The target, CheY-P phosphatase CheX from Bacillaceae: MSDSMIITKLLNSAVQSIKTVIPLTFTIGEPKRLNGNVVEAHLGVLVGMTGDCKGQTILKGPTNTFSQLALAMFGMPVENEILISFTGELGNMIAGNLSTFASEQGVEMDITPPTVWEGNTTLHNIKTPIELTMNFEGAGEMSLIISVA

The starting design, a 65-residue minibinder: MKKEKPKDAKKEIAEIKKELIEKGVDPAGAESIAKFLVFAAINADKNPHALKLYHFLAKKIEALQ

In silico complex, binder last:
């Protein structure tokens, strides 16, 4: 299986995973290769991937997008350290469902526990990052980044 | 809550969703809450974020009566 075929399967699995986990209508932009091996974010979650491919799944965006997602999904406001916990588990669920859909397409992988960050942070050593920017109705913009080493 | 296998997780999500709907939670919200409760319980021993989220959701559900 070629590298481009694996990346395409991962991107498709990621979109399916987001649709499964987040019950909001969204639009999605074209995949974009980011410059360099760095990712900048104010709030996000990184979940490692191992197995048939090695890399990371990253979910990032404005803090307000995550709080609006939680409000829409749970029907209650989520703030401060609970929002951090929600962001972590959102990333876990998306990466976990991504792994399941990828396995159905012949890409076997495991995921690592989530690493959540808050604040102006630059992540280094994110190899060949491909970004999908999404806009959720009622919640705002969020990016999913797939990195395969 | 005990760590559960994936098959047991799907069954527990359905049971919790049903209970939440019976308490008046909208079906989409009930599904989201149930998924996060079960997923958080599975991860609670490995991830402090899972534990915090679990306790938050569980307390809110308890208040529904």
């Amino acid at each position: 299986m070629s590298d481009s075929m694996i990346i395409t399967k991962l991107l498709n699995s990621a979109v399916q995973s987001i649709k499964t986990v987040i019950p909001l209508t969204f639009t999605i932009g074209e995949p974009k290769r980011l410059n360099g091996n760095v990712v900048e974010a104010h709030l996000g979650v990184l979940v490692g991937m191992t197995g048939d491919c090695k890399g990371q799944t990253i979910l990032k965006g404005p803090t307000n997008t995550f709080s609006q997602l939680a409000l829409a999904m749970f029907g209650m406001p989520v703030e401060n350290e609970i929002l951090i916990s929600f962001t972590g588990e959102l990333g876990n669920m998306i990466a976990g469902n991504l792994s399941t859909f990828a396995s159905e397409q012949g890409v076997e992988m495991d995921i690592t526990p989530p690493t959540v960050w808050e604040g102006n942070t630059t992540l280094h050593n994110i190899k060949t990052p491909i970004e999908l920017t999404m806009n959720f109705e009622g919640a705002g913009e969020m990016s999913l980044i797939i990195s395969v080493a | 809550m005990k760590k559960e296998k994936p098959k047991d997780a799907k069954k527990e999500i359905a049971e919790i969703k049903k209970e939440l709907i019976e308490k008046g939670v909208d079906p989409a919200g009930a599904e989201s809450i149930a998924k996060f409760l079960v997923f958080a319980a599975i991860n609670a021993d490995k991830n402090p974020h899972a534990l915090k989220l679990y306790h938050f959701l569980a307390k809110k559900i308890e208040a529904l009566q």

The binder's second and third helices lie against a largely helical site on CheX. Target residues Met73, Phe74, Phe86, Leu90 and Met93 form a hydrophobic patch, extended by Met76, Val78 and Ile82, while Glu81 and Glu89 supply negative charge. All structures and binding outcomes here are computed rather than measured. Each variant makes changes to the best binder so far, called the reference.

## Variant 1

Q: Binder Gly29, in helix 2, only grazes target Met73. Can the G29N variant out-bind the starting design in the prediction?

A: Yes, it can, and it becomes the reference. Asn29 hydrogen-bonds to the backbone of target Ala72 and Met73 and rests against Met73 and Phe74. Its amide probably anchors the helix where glycine has no side chain to offer. Binder Lys3 also gains a salt bridge to target Glu108.

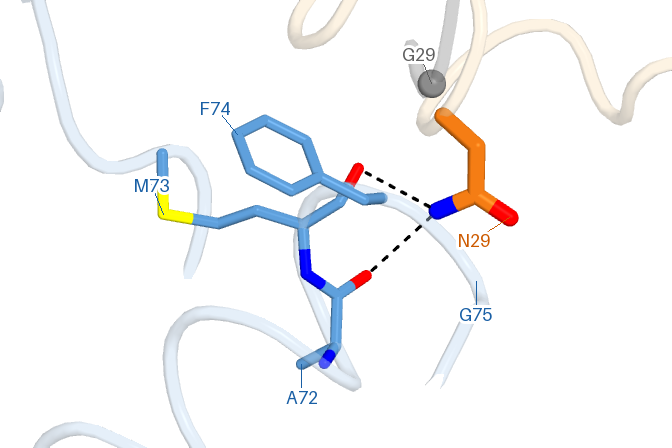
G29N beside target Ala72, Met73 and Phe74, with the old residue gray, the new one orange and the target blue. These views use one predicted model apiece and draw its polar contacts as dashes; the text goes by what most predictions agree on, which may be fewer bonds.

## Variant 2

Q: Binder Lys35 in helix 2 hydrogen-bonds to the target's Thr20 backbone, and Lys52 in helix 3 forms a salt bridge with target Glu81. Does K35E/K52F impair predicted binding?

A: Yes, severely. No reliable bound arrangement emerges. Neither replacement can reproduce lysine's polar interactions, so either could be responsible.

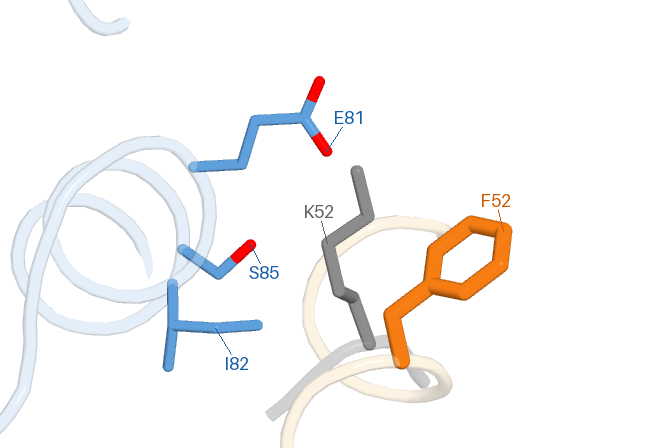
K52F, laid onto the reference pose, near target Glu81, Ile82 and Ser85.

## Variant 3

Q: Along binder helix 3, His49 touches target Ser85, Gly88 and Val116, Leu57 meets target Phe74, and Lys60 meets target Met76. What does H49T/L57M/K60T do to binding?

A: It greatly weakens predicted binding, leaving the binder's placement uncertain. The threonines may be too short to reach the target, though the changes cannot be judged separately.

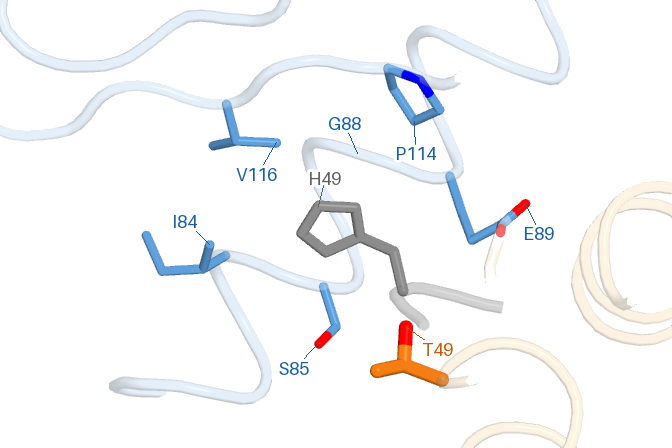
H49T, laid onto the reference pose, near target Ser85, Gly88 and Val116.

## Variant 4

Q: Binder Lys35 bonds to target Thr20, Phe36 in helix 2 fills the hydrophobic patch, and Phe56 in helix 3 covers target Met76, Val78 and Ile82. Can K35T/F36Y/F56I out-bind the reference?

A: No, it is predicted to fall far short, with no dependable pose. Burying tyrosine's hydroxyl may be costly, as may shortening the other side chains.

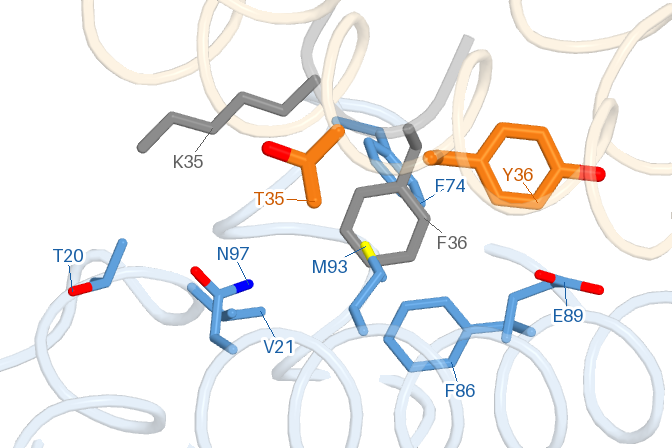
F36Y and K35T with target Thr20, Phe74, Phe86 and Met93.

## Variant 5

Q: The binder's loop residue Glu4 has no lasting target contact. In helix 2, Ala28 brushes target Met73 and Phe39 lies on target Asn92 and Met93. Does E4I/A28K/F39S impair binding?

A: No, it greatly improves predicted binding, and all three changes carry forward. Lys28 hydrogen-bonds to the target's Pro23 backbone and Ser39 to target Glu89, although binder Lys3 loses its salt bridge. Either new bond could contribute, and a small hydroxyl plausibly suits the acidic neighbor better than a phenyl ring.

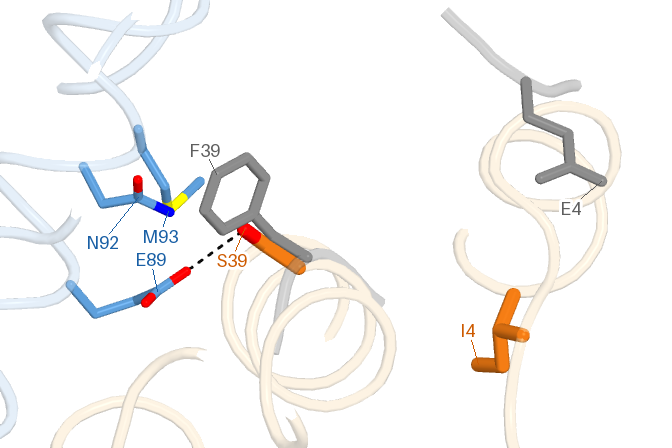
F39S and E4I, shown with target Glu89, Asn92 and Met93.

## Variant 6

Q: Binder Lys35 now only skims target Thr20 and Met93, and Ala50 in helix 3 lightly touches target Glu89. What does K35F/A50Y do to binding?

A: It sharply weakens modelled binding. Phe35 reaches target Val21 and Met93, and Tyr50 hydrogen-bonds to target Asn92, but binder Lys28 and Asn47 lose their hydrogen bonds. The added rings may nudge the binder out of its seat.

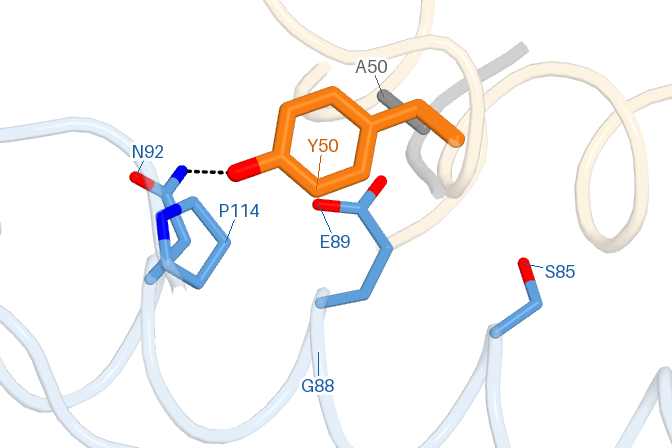
A50Y among target Glu89, Asn92 and Pro114.

## Variant 7

Q: Binder Lys35 has little contact, while Phe56 spans target Met76, Val78 and Ile82. Can K35I/F56V out-bind the reference?

A: No, its predicted binding is much weaker. Ile35 grazes target Met93, and Val56 retains only target Ile82. Valine seems too small to cover this hydrophobic stretch, though its effect is not isolated.

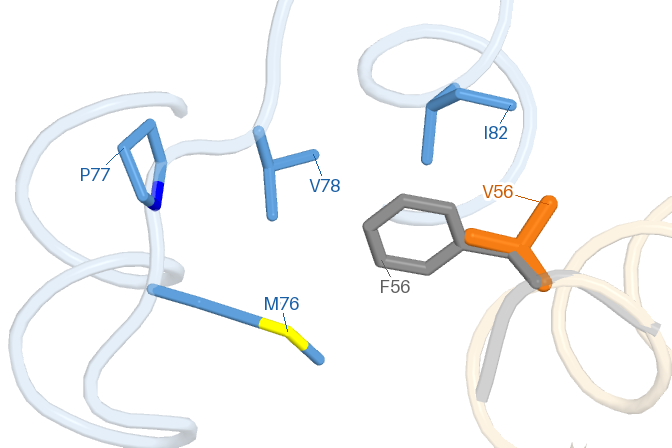
F56V facing target Met76, Val78 and Ile82.

## Variant 8

Q: In binder helix 2, Asn29 bonds to the target backbone, Ser32 sits against target Met73 and Phe74, and Phe36 occupies the hydrophobic patch. Does N29K/S32V/F36L impair binding?

A: Yes, predicted binding drops steeply, and the binder cannot be placed with confidence. All three positions face target Met73 and Phe74, so the fit there may be disrupted.

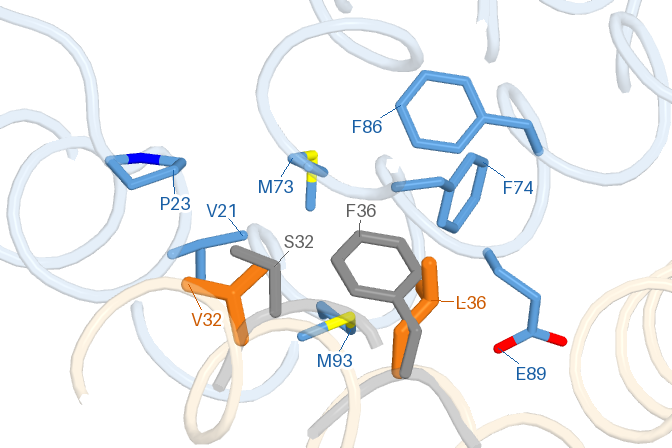
F36L and S32V with target Met73, Phe74, Phe86 and Met93.

## Variant 9

Q: Binder Asn29 bonds to target Ala72 and Met73, Ala40 in helix 2 brushes target Glu89, and His49 contacts target Ser85, Gly88 and Val116. What does N29R/A40Q/H49Y do to binding?

A: It greatly weakens computed binding. Gln40 leans on target Glu89 and Tyr49 adds hydrogen bonds to target Ser85 and Val116. However, Arg29 lacks the bond to target Met73, and binder Lys28 loses its bond to target Pro23. These losses may outweigh the gains, but the contacts give no clear explanation.

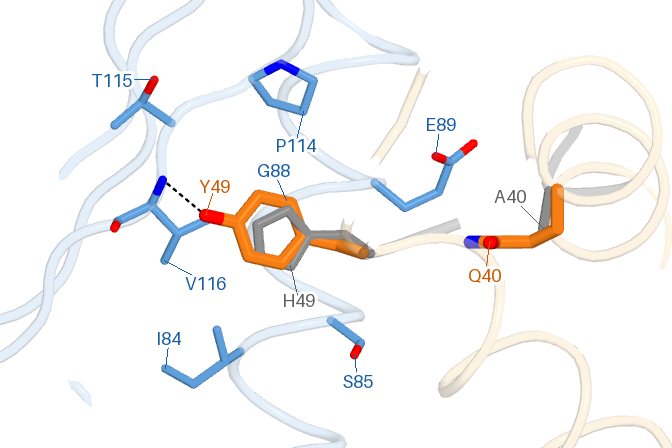
H49Y and A40Q near target Ser85, Glu89 and Val116.

## Variant 10

Q: Binder Asn29 holds the target backbone, Lys46 at the end of helix 2 scarcely reaches target Pro113, and Leu57 touches target Phe74. Can N29Y/K46E/L57M out-bind the reference?

A: No, it falls far short in the prediction, without a trustworthy pose. Replacing the compact amide with a bulky ring is one possible cause.

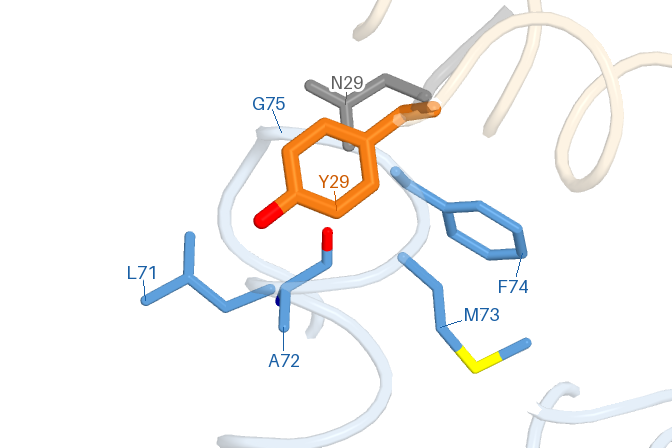
N29Y, laid onto the reference pose, beside target Ala72, Met73 and Phe74.

## Variant 11

Q: Binder Phe36 nestles among target Val21, Met73, Phe74, Phe86, Glu89, Leu90 and Met93. Does F36L alone impair binding?

A: Yes, predicted binding is badly impaired. Leu36 reaches only target Phe74, Phe86 and Met93, and binder Asn47 loses its bond to target Glu89. Being hydrophobic is apparently not enough without the ring's size and flat shape.

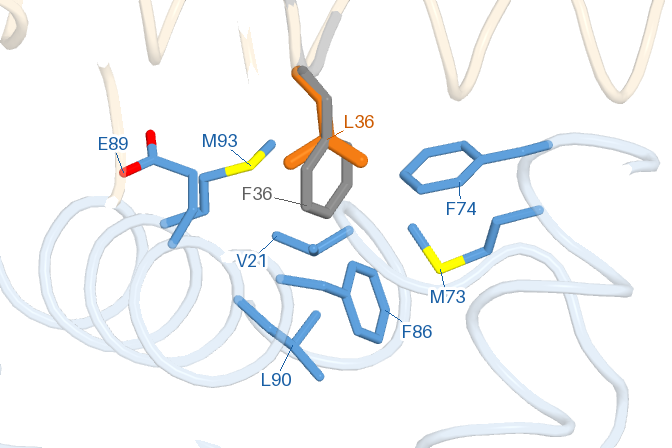
F36L amid target Met73, Phe74, Phe86, Leu90 and Met93.

## Variant 12

Q: Binder Lys28 hydrogen-bonds to the target's Pro23 backbone, and His49 lies against target Ser85, Gly88 and Val116. What does K28E/H49M do to binding?

A: It strengthens predicted binding, and this variant becomes the reference. Glu28 touches target Pro23 without the bond. Met49 contacts target Ser85 and Val116, and its backbone hydrogen-bonds to that serine. Binder Asn43 replaces Asn47 as a partner of target Glu89. Flexible methionine may let the helices settle better, but neither change is tested alone.

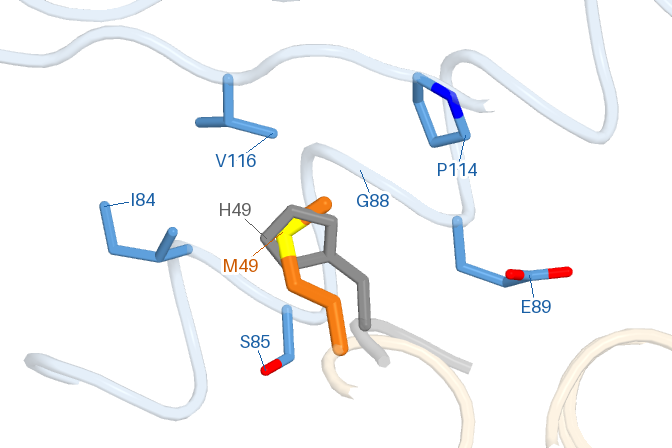
H49M beside target Ser85, Gly88 and Val116.

## Variant 13

Q: Binder Phe36 still spans the target's hydrophobic patch. Can the F36V variant out-bind the reference?

A: No, it is predicted to fall far short. Val36 touches only target Phe74 and Met93. It probably leaves the patch underfilled, and a new backbone bond from binder Ala40 to target Glu89 does not compensate.

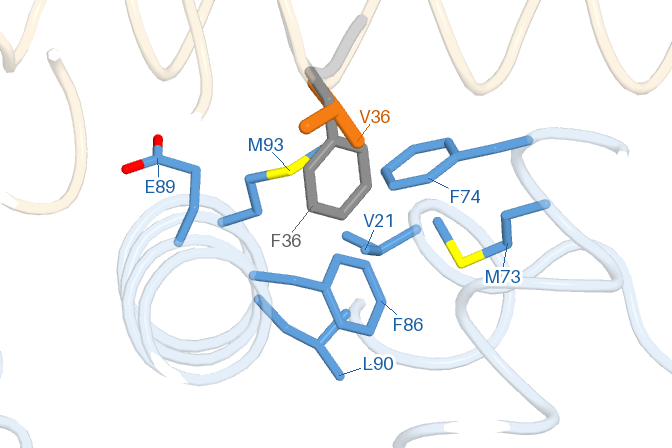
F36V amid target Phe74, Phe86, Leu90 and Met93.

## Variant 14

Q: In this reference, binder Lys35 hydrogen-bonds to the target's Thr20 backbone. Does K35R impair binding?

A: Yes, modelled binding is impaired. Arg35 keeps both the positive charge and the bond, so the contacts do not explain the decline.

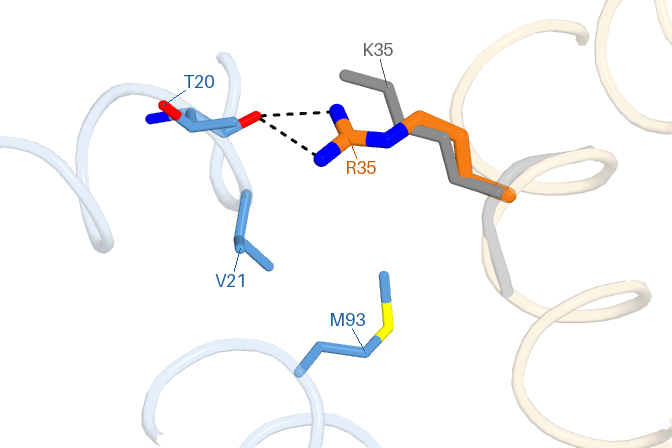
K35R near target Thr20, Val21 and Met93.

## Variant 15

Q: Binder Ser32 rests on target Met73 and Phe74, and Lys35 bonds to target Thr20. What does S32V/K35W do to binding?

A: It weakens predicted binding. Val32 adds contact with target Pro23, and Trp35 spreads over target Thr20, Val21, Met93 and Asn97 without the backbone bond. The bond from binder Asn43 to target Glu89 passes back to binder Asn47. Extra nonpolar contact seemingly fails to repay the altered hydrogen bonding.

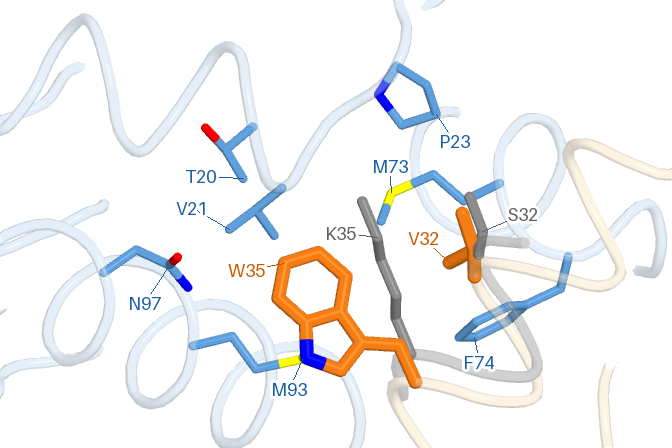
S32V and K35W with target Thr20, Pro23, Phe74 and Met93.

## Variant 16

Q: In binder helix 2, Asn29 bonds to the backbone of target Ala72 and Met73, and Asn43 bonds to target Glu89. Can N29F/N43K out-bind the reference?

A: No, computed binding is far weaker, and no convincing pose forms. Phenylalanine cannot make the amide's hydrogen bonds, and lysine may fit poorly despite its complementary charge.

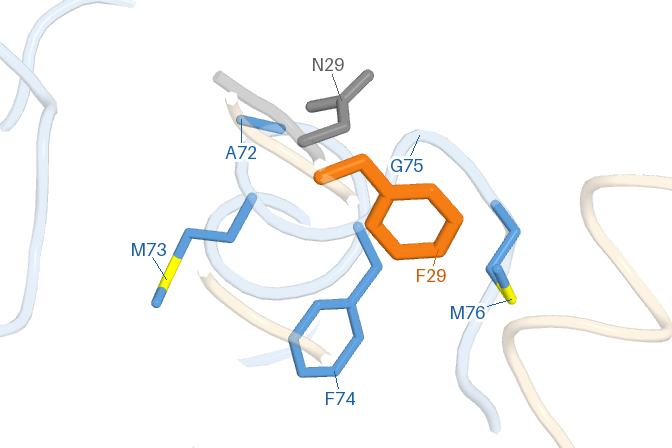
N29F, laid onto the reference pose, beside target Ala72, Met73 and Phe74.

## Variant 17

Q: With binder Asn29 bonded to the target backbone and Asn43 to target Glu89, does N29E/N43H impair binding?

A: Yes, predicted binding suffers greatly. His43 keeps the bond to target Glu89, whereas Glu29 touches target Phe74 but loses the backbone bonds. That loss is the likelier cause, since a carboxylate cannot donate hydrogen bonds to carbonyls.

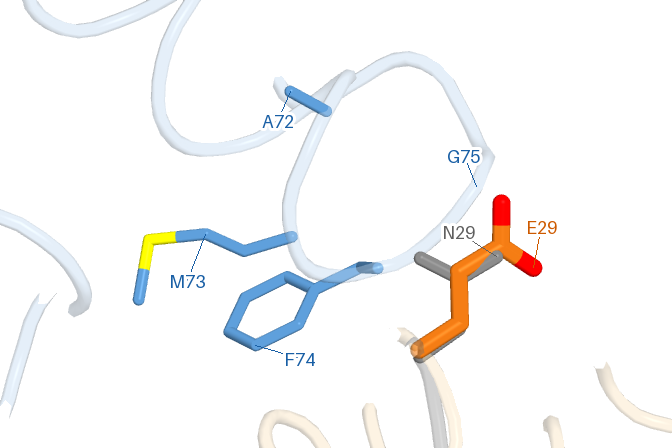
N29E beside target Ala72, Met73 and Phe74.

## Variant 18

Q: Binder Phe36 fills the hydrophobic patch, Ser39 bonds to target Glu89, and Phe56 covers target Met76, Val78 and Ile82. What does F36W/S39W/F56L do to binding?

A: It greatly weakens predicted binding. The tryptophans keep the old contacts, and Trp36 adds a bond to the target's Val21 backbone, but Leu56 retains only target Met76. The pose shifts and binder Asn29 loses its backbone bonds, perhaps because the larger rings displace helix 2.

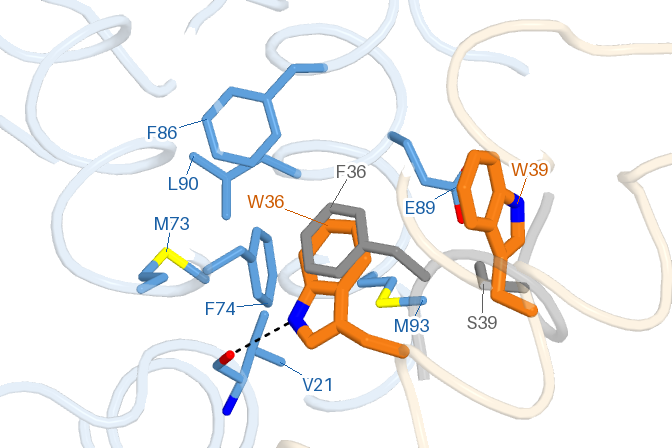
F36W and S39W among target Val21, Phe74, Glu89 and Met93.

## What CheX wants from a binder

The best design is variant 12, which carries E4I/A28E/G29N/F39S/H49M relative to the start and is predicted to bind far better: MKKIKPKDAKKEIAEIKKELIEKGVDPENAESIAKFLVSAAINADKNPMALKLYHFLAKKIEALQ

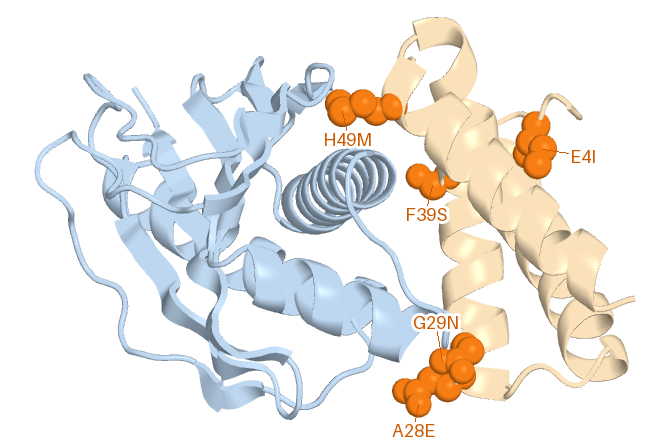
The final complex, with the target pale blue, the binder pale orange and the side chains that differ from the start as orange spheres.

The predictions favor a closely fitted hydrophobic center. The clearest case is phenylalanine at binder position 36: leucine and valine each cost heavily on their own, and variants containing tyrosine or tryptophan also fare badly. Binder Ile33, Leu53, Leu57 and Phe56 extend this surface, with the Phe56 ring covering target Met76, Val78 and Ile82 more fully than valine or leucine.

Around that center, they favor well-placed polar groups. The binder does best with Asn29 for the backbone of target Ala72 and Met73, and with lysine rather than arginine at position 35. Small hydrogen-bond donors at binder positions 39 and 43 engage target Glu89, Lys52 pairs with target Glu81, and Met49 lies on target Ser85 and Val116, though the evidence for these comes from combined changes.

The things to avoid, by these predictions, are shrinking the central aromatics, giving up the amide at binder position 29, and adding bulk at the rim merely to touch more of the target.